Ranking minibinder variants against ribosomal protein uL18

The target is bacterial large ribosomal subunit protein uL18.

Target sequence: MSQIDKAARRQKIKARSRATVHGNATRPRLCVYRSLSQIYAQLIDDESGKTLMAVSTMSKDNAGLQGSKSERSAAVGKQLAEKAIAQGISNVVFDRNGFRYHGRIKALADGAREAGLIF

Starting binder: SLAEELRELLRQFKEAERIMKEHLEAVERGDGEISARFRRAMDMYDRAFGRAFELFAEYAEENGEPDDDASLLRYLRQFQ

The predicted pose of the binder on its target:
Amino acid sequence: MSQIDKAARRQKIKARSRATVHGNATRPRLCVYRSLSQIYAQLIDDESGKTLMAVSTMSKDNAGLQGSKSERSAAVGKQLAEKAIAQGISNVVFDRNGFRYHGRIKALADGAREAGLIF
Amino acid sequence: SLAEELRELLRQFKEAERIMKEHLEAVERGDGEISARFRRAMDMYDRAFGRAFELFAEYAEENGEPDDDASLLRYLRQFQ
Repeated sequence: MSQIDKAARRQKIKARSRATVHGNATRPRLCVYRSLSQIYAQLIDDESGKTLMAVSTMSKDNAGLQGSKSERSAAVGKQLAEKAIAQGISNVVFDRNGFRYHGRIKALADGAREAGLIF
Repeated sequence: SLAEELRELLRQFKEAERIMKEHLEAVERGDGEISARFRRAMDMYDRAFGRAFELFAEYAEENGEPDDDASLLRYLRQFQ
């Protein structure tokens, strides 16, 4: 790969990460954290500085989740959406953290959308 | 060195995960307050993940490996 191609790739990554995402109580920020083994999703109200709700593969309720990493991530997304809608929240702002929208992150987002979350 | 940098990034991932787990448990108890410690941990995670992906993308390009999450996780395990 040429030095120019590497610079262009880095610039695209930086441009995506520069997007500013801000949530509030009626349209919270859906923030996804992915570790080596787990996935976490939170709805954050940036104005109050609080996490309104969170779902994770680490939750006791999810100890028995079956399937691939993607299938389990989709289940987490669905659970978050169901929780949010039950509390009157249907619109969120998705925070990709400037990184790739694929794999487990995409699966979580797809599951949340299928369950009715709008973003 | 590369190995030293990757081991430091893994330490940062583990620390951020520990703090995230504590926060998840607090949210379940009804305490969703986002502390300065939690914010710093998430900032640390974001920087570390971005850096790890940059290093892995260069490695994958040079070695003809797939540039995806599964490959990144396999790569990072070498440095635990």

All structures and binding effects here are computed estimates, and confirming them would take experiments.

1. Y45F ranks about level with the starting design, which remains the reference, meaning the best design so far and the basis for the next mutation. In binder helix 2, Y45 lies against target Y33 and hydrogen bonds to the backbone of target R34. Phenylalanine gives up that bond, keeps Y33 and adds target F99, while binder L73 and Q80 pick up target R34 and L36, respectively. The added packing may offset the missing hydroxyl.

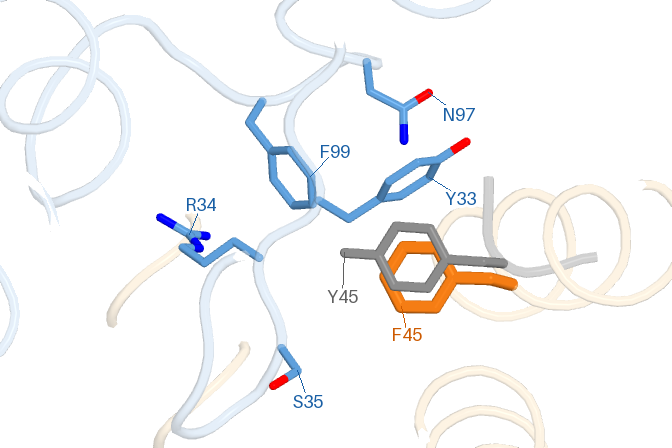
Y45F, with the old side chain in gray, the new one in orange, and target Y33, R34, S35, N97 and F99 in blue. Throughout, dashed lines are the polar contacts of just the one model drawn; the discussion ignores those that don't recur across predictions.

2. With L73D, predicted binding is far stronger. The leucine in helix 3 contacts only target L36. Aspartate keeps that contact and forms salt bridges with target R34, K69 and R104, and nearby binder D69 also engages target G103 and R104. The likely reason for the gain is that this cluster of positive side chains suits a carboxylate much better than a hydrocarbon. L73D is carried forward into the reference.

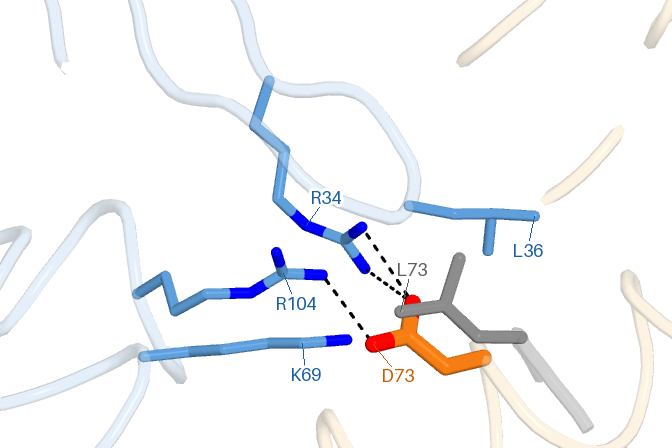
L73D among target R34, L36, K69 and R104.

3. Q80M leaves predicted binding essentially unchanged. The binder's last residue rests against target L36 as either glutamine or methionine. A more hydrophobic side chain might seem a better neighbor for leucine, but it finds no additional partner, and Q80 stays.

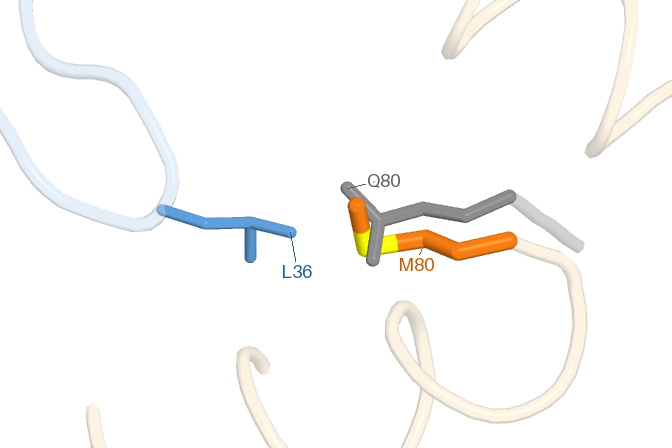
Q80M beside target L36.

4. I34Y ranks lower than the reference. I34, in the loop after binder helix 1, nestles against target I44, G49 and K50 and makes a backbone-to-backbone hydrogen bond with G49. Tyrosine preserves the bond and the I44 and G49 contacts but loses K50. Its long ring probably fits this spot less well than the compact, branched isoleucine.

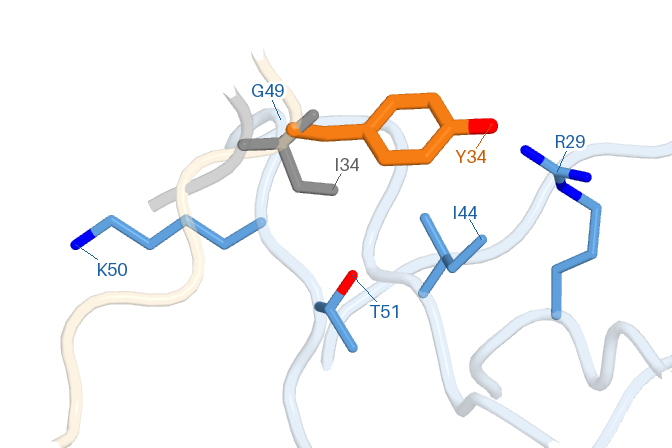
I34Y with target R29, I44, G49, K50 and T51.

5. At the same loop position, I34D is computed to be unfavorable. The backbone bond and contact with target G49 survive, but packing against target I44 and K50 disappears. A new salt bridge elsewhere, from binder D43 to target R18, apparently cannot make up for replacing a nonpolar side chain with a short, charged one.

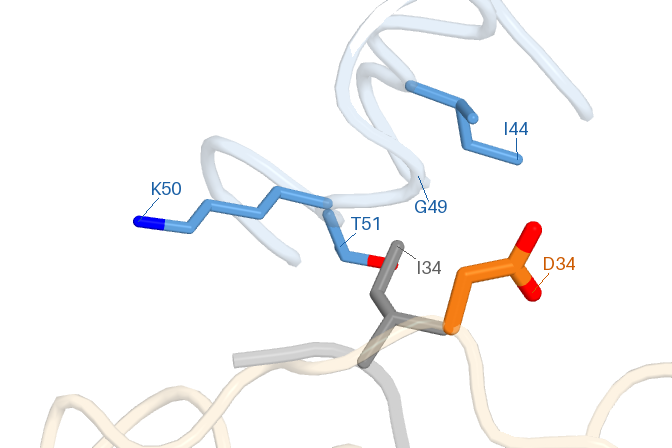
I34D near target I44, G49, K50 and T51.

6. E58Q makes no real difference to the ranking. E58 in helix 2 forms a salt bridge with target R10, whereas neutral glutamine only grazes target R9. This suggests that the bridge contributes little, as is common when water competes for both charges.

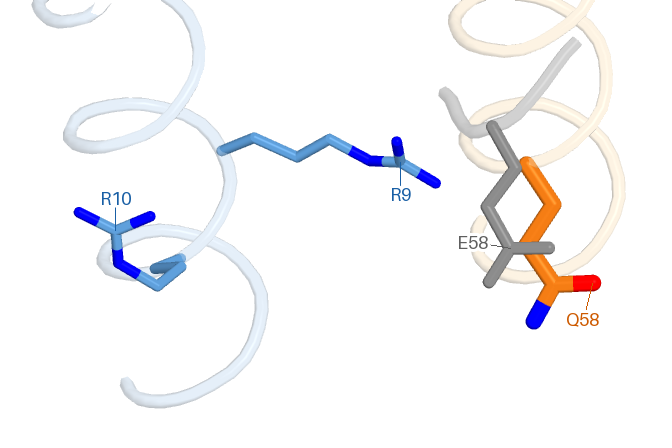
E58Q alongside target R9 and R10.

7. Predicted binding is weaker with L76F. Both side chains sit against target L36 from binder helix 3, so the contacts alone do not explain the drop. The rigid ring may be harder to accommodate there, and the reference keeps its leucine.

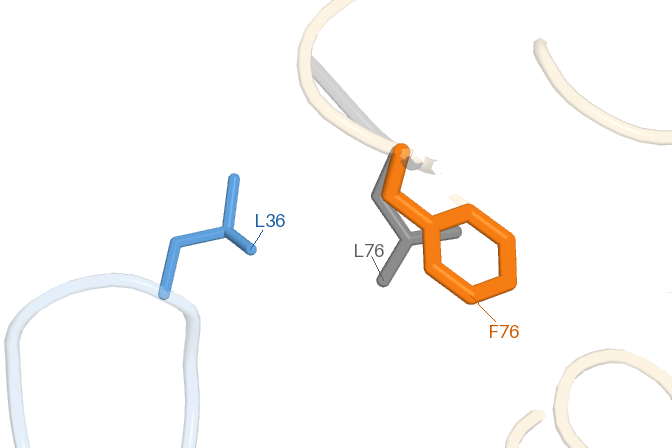
L76F next to target L36.

8. D46E is computed to be neutral. In the reference, this helix 2 aspartate has no consistent partner on the target. Glutamate reaches one carbon farther but only brushes target N97, which seems too little to matter.

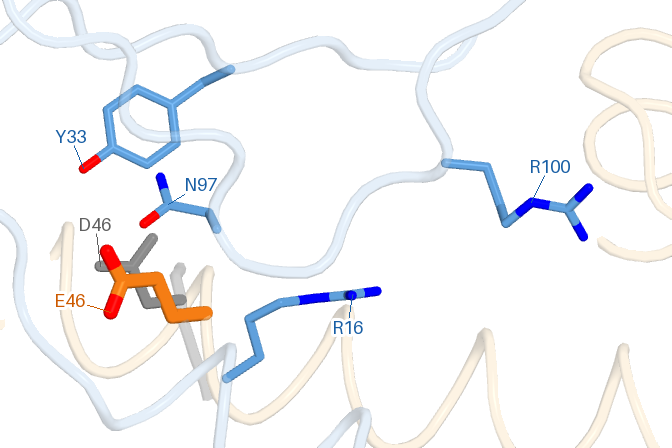
D46E with target R16, Y33, N97 and R100.

9. E58G ranks about the same as the reference. Removing the side chain eliminates the salt bridge to target R10 and leaves no lasting contact in its place. Glycine also tends to destabilize helices, so its tolerance here is further evidence that the modelled interface depends little on binder position 58.

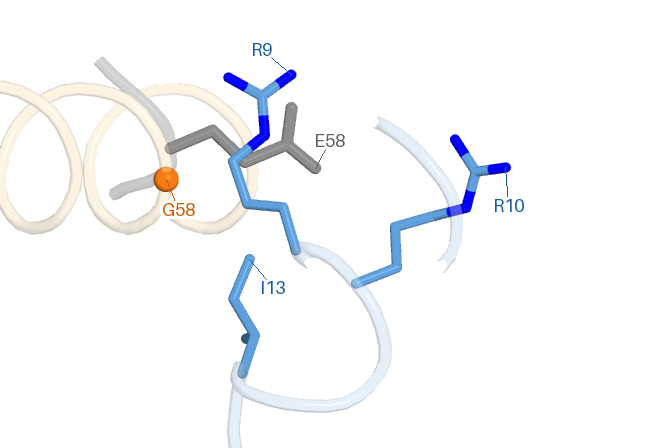
E58G near target R9, R10 and I13.

10. With E58F, predicted binding again holds steady. The ring trades the salt bridge with target R10 for nonpolar contact with target I4. An acid, an amide, glycine and an aromatic all rank alike at this position, and E58 remains in the reference.

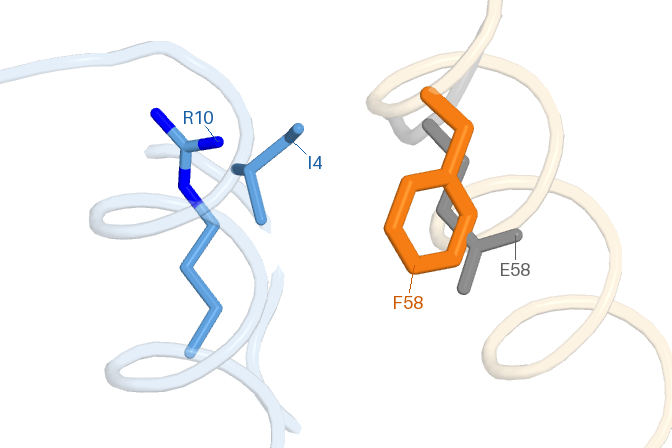
E58F with target I4 and R10.

11. I34E weakens predicted binding. Glutamate maintains the loop's backbone bond to target G49, touches G49 and K50, and even adds a hydrogen bond to target T51, but it loses target I44. As with aspartate, a charged group appears to be a poor substitute for isoleucine's nonpolar fit.

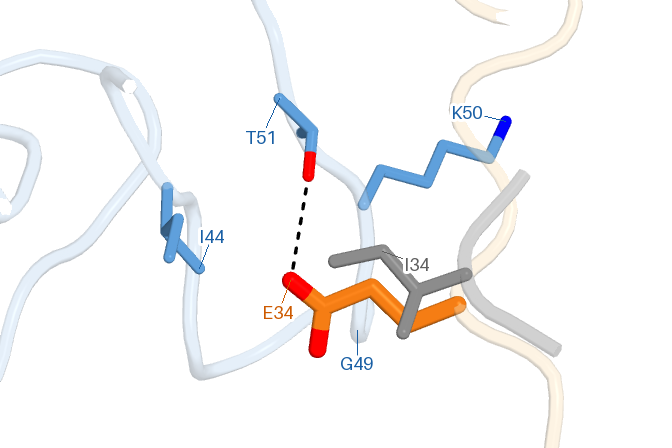
I34E beside target I44, G49, K50 and T51.

12. The ranking is effectively unmoved by E61S. In the reference, E61 of helix 2 leans on target K6, while the shorter serine makes no persistent target contact. That interaction looks dispensable, though removing it brings no advantage.

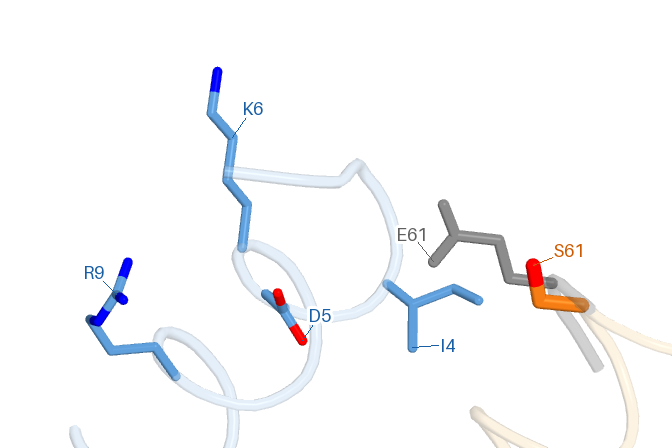
E61S near target I4, D5, K6 and R9.

13. G50F comes out even with the reference in predicted binding. Glycine in helix 2 hardly reaches target F99, whereas phenylalanine settles against both F99 and target K14. The contacts do not reveal why this extra packing earns nothing, and the mutation is not kept.

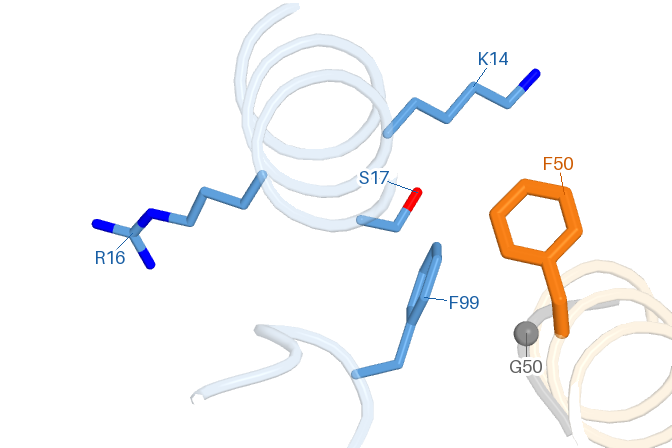
G50F with target K14, R16, S17 and F99.

14. D69W is computed to be strongly unfavorable. From helix 3, D69 forms salt bridges with target R34 and R104, lies against G103 and hydrogen bonds to the R104 backbone. Tryptophan retains only a glancing contact with R34, and binder D73 loses its own bridge to R104. The two aspartates seem to work as one network, which a bulky, uncharged ring disrupts.

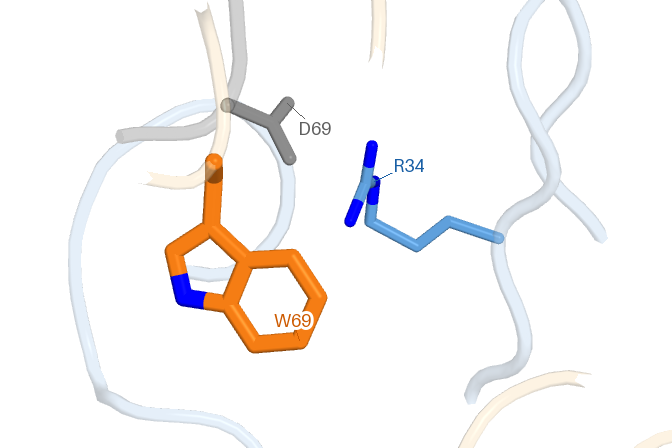
D69W and target R34, with the old binder superimposed on the new pose.

15. M20F ranks higher and joins L73D in the reference. This helix 1 position contacts target Y33 and Y40 both before and after the mutation, so no new partner accounts for the gain. Plausibly, a flat ring matches the tyrosines more closely than flexible methionine does and gives up less freedom on binding.

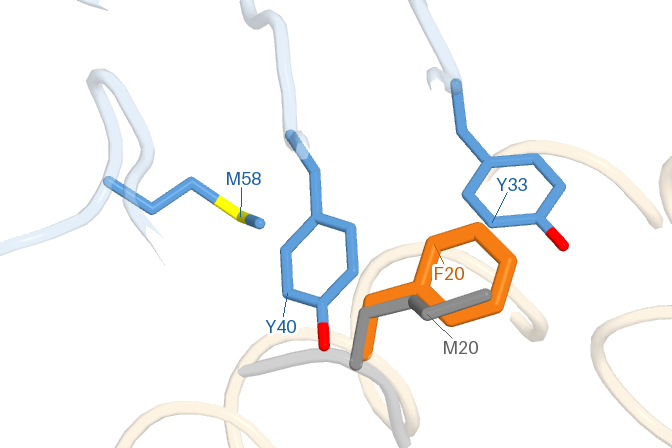
M20F with target Y33, Y40 and M58.

16. F53E has no appreciable effect on predicted binding relative to the updated reference. F53 in helix 2 rests on target F99. Glutamate loses that contact and only skims target R100, without forming a salt bridge. Together with G50F, this suggests that packing around target F99 has little influence on the ranking.

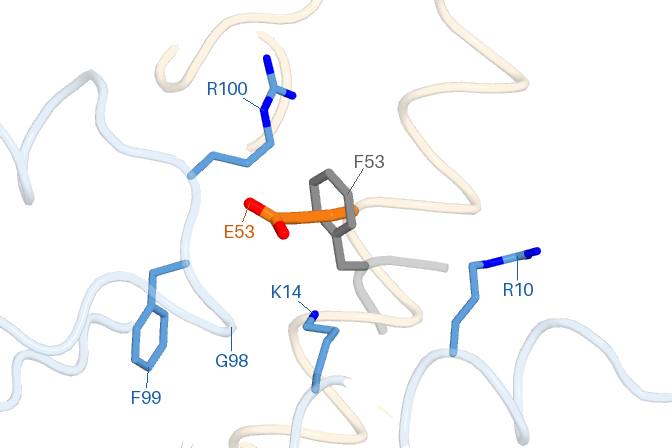
F53E near target R10, K14, G98, F99 and R100.

17. I34Y, now tested with F20 present, ranks far lower than the reference. This time tyrosine keeps all of isoleucine's partners and adds target T51, and binder Y45 gains target F99. However, binder L24 loses target Y40 and M58, and binder F38 loses target Q42. Fitting the larger ring at the loop may shift the binder enough to loosen packing elsewhere.

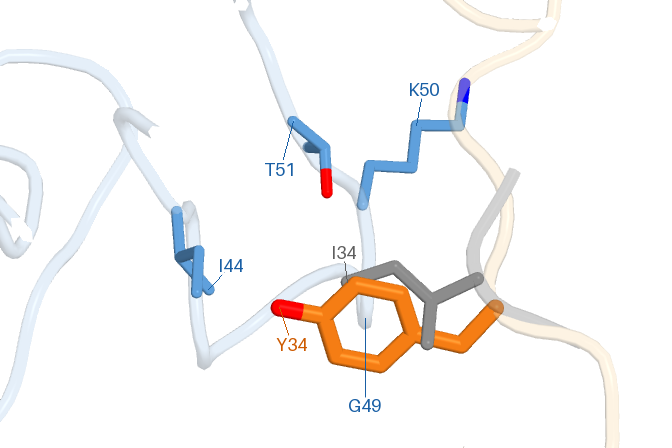
I34Y alongside target I44, G49, K50 and T51.

18. L24I gives weaker predicted binding. From helix 1, leucine spans target Y40, A54, S56, M58 and S59, while isoleucine reaches only Y40 and A54. The two are the same size, so shape is the probable cause: isoleucine branches next to the backbone, whereas leucine spreads its methyl groups farther out.

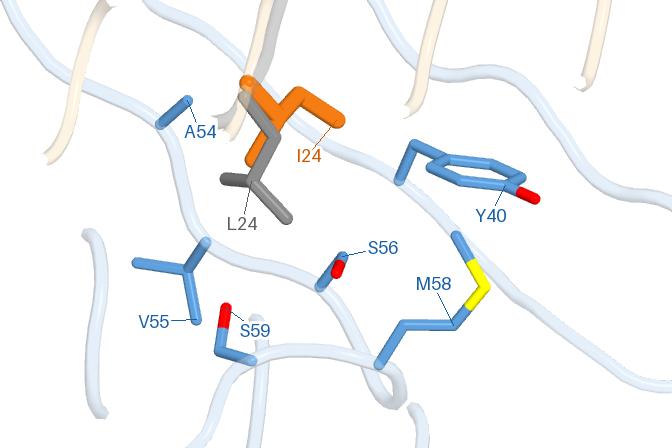
L24I with target Y40, A54, V55, S56, M58 and S59.

19. E17F is computed to be favorable and is carried into the reference. E17 in helix 1 hydrogen bonds to target S35 and touches target Q38 and M58. Phenylalanine gives up the bond but contacts those same residues, along with target Y33, R34 and Y40. Broader packing, on the same tyrosines that binder F20 meets, likely outweighs the lost polar interaction.

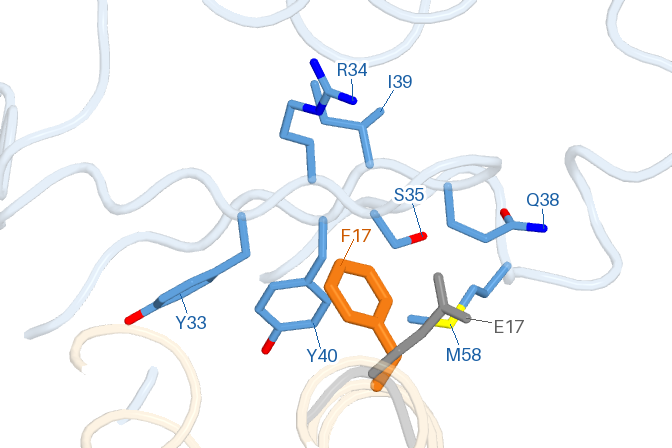
E17F among target Y33, R34, S35, Q38, Y40 and M58.

The best design overall combines L73D, M20F and E17F. It ranks far higher than the start, and its interface is predicted with confidence.

Final binder: SLAEELRELLRQFKEAFRIFKEHLEAVERGDGEISARFRRAMDMYDRAFGRAFELFAEYAEENGEPDDDASLDRYLRQFQ

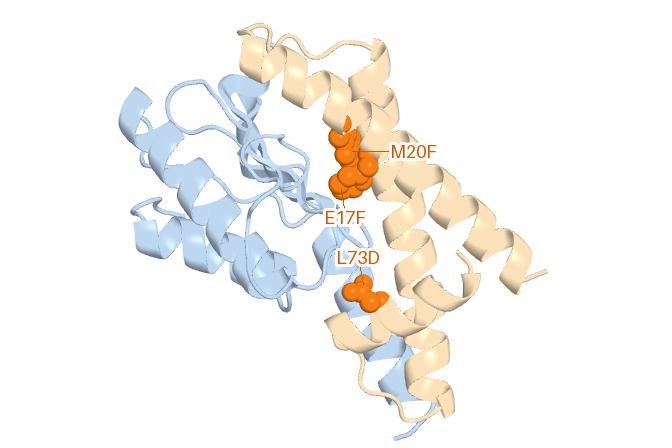
The whole final complex, with the target in pale blue, the binder in pale orange and the side chains changed by E17F, M20F and L73D as orange spheres.

Against uL18, the predictions favor small acidic side chains facing the basic patch of target R34, K69 and R104. Binder D69 and D73 fill this role: introducing D73 gives a large computed gain, and replacing D69 with tryptophan gives a large loss. Placement appears to matter, since the salt bridge from binder E58 to target R10 can go without penalty.

On the target's strands, the predictions favor well-shaped hydrophobic side chains from helix 1. Phenylalanines at binder positions 17 and 20 cover target Y33 and Y40, and leucine at 24 reaches across target Y40, A54, S56, M58 and S59. In the binder loop, isoleucine is preferred at 34, against target I44. Every variant there keeps the backbone bond to target G49, which points to side-chain fit as the deciding factor.

The choices to avoid in the binder, by these predictions, are an acid or tyrosine at 34, isoleucine at 24, phenylalanine at 76, and hydrophobic residues in place of the aspartates at 69 and 73. Binder positions 45, 46, 50, 53, 58, 61 and 80 tolerate the mutations tried, but gain no predicted binding from them.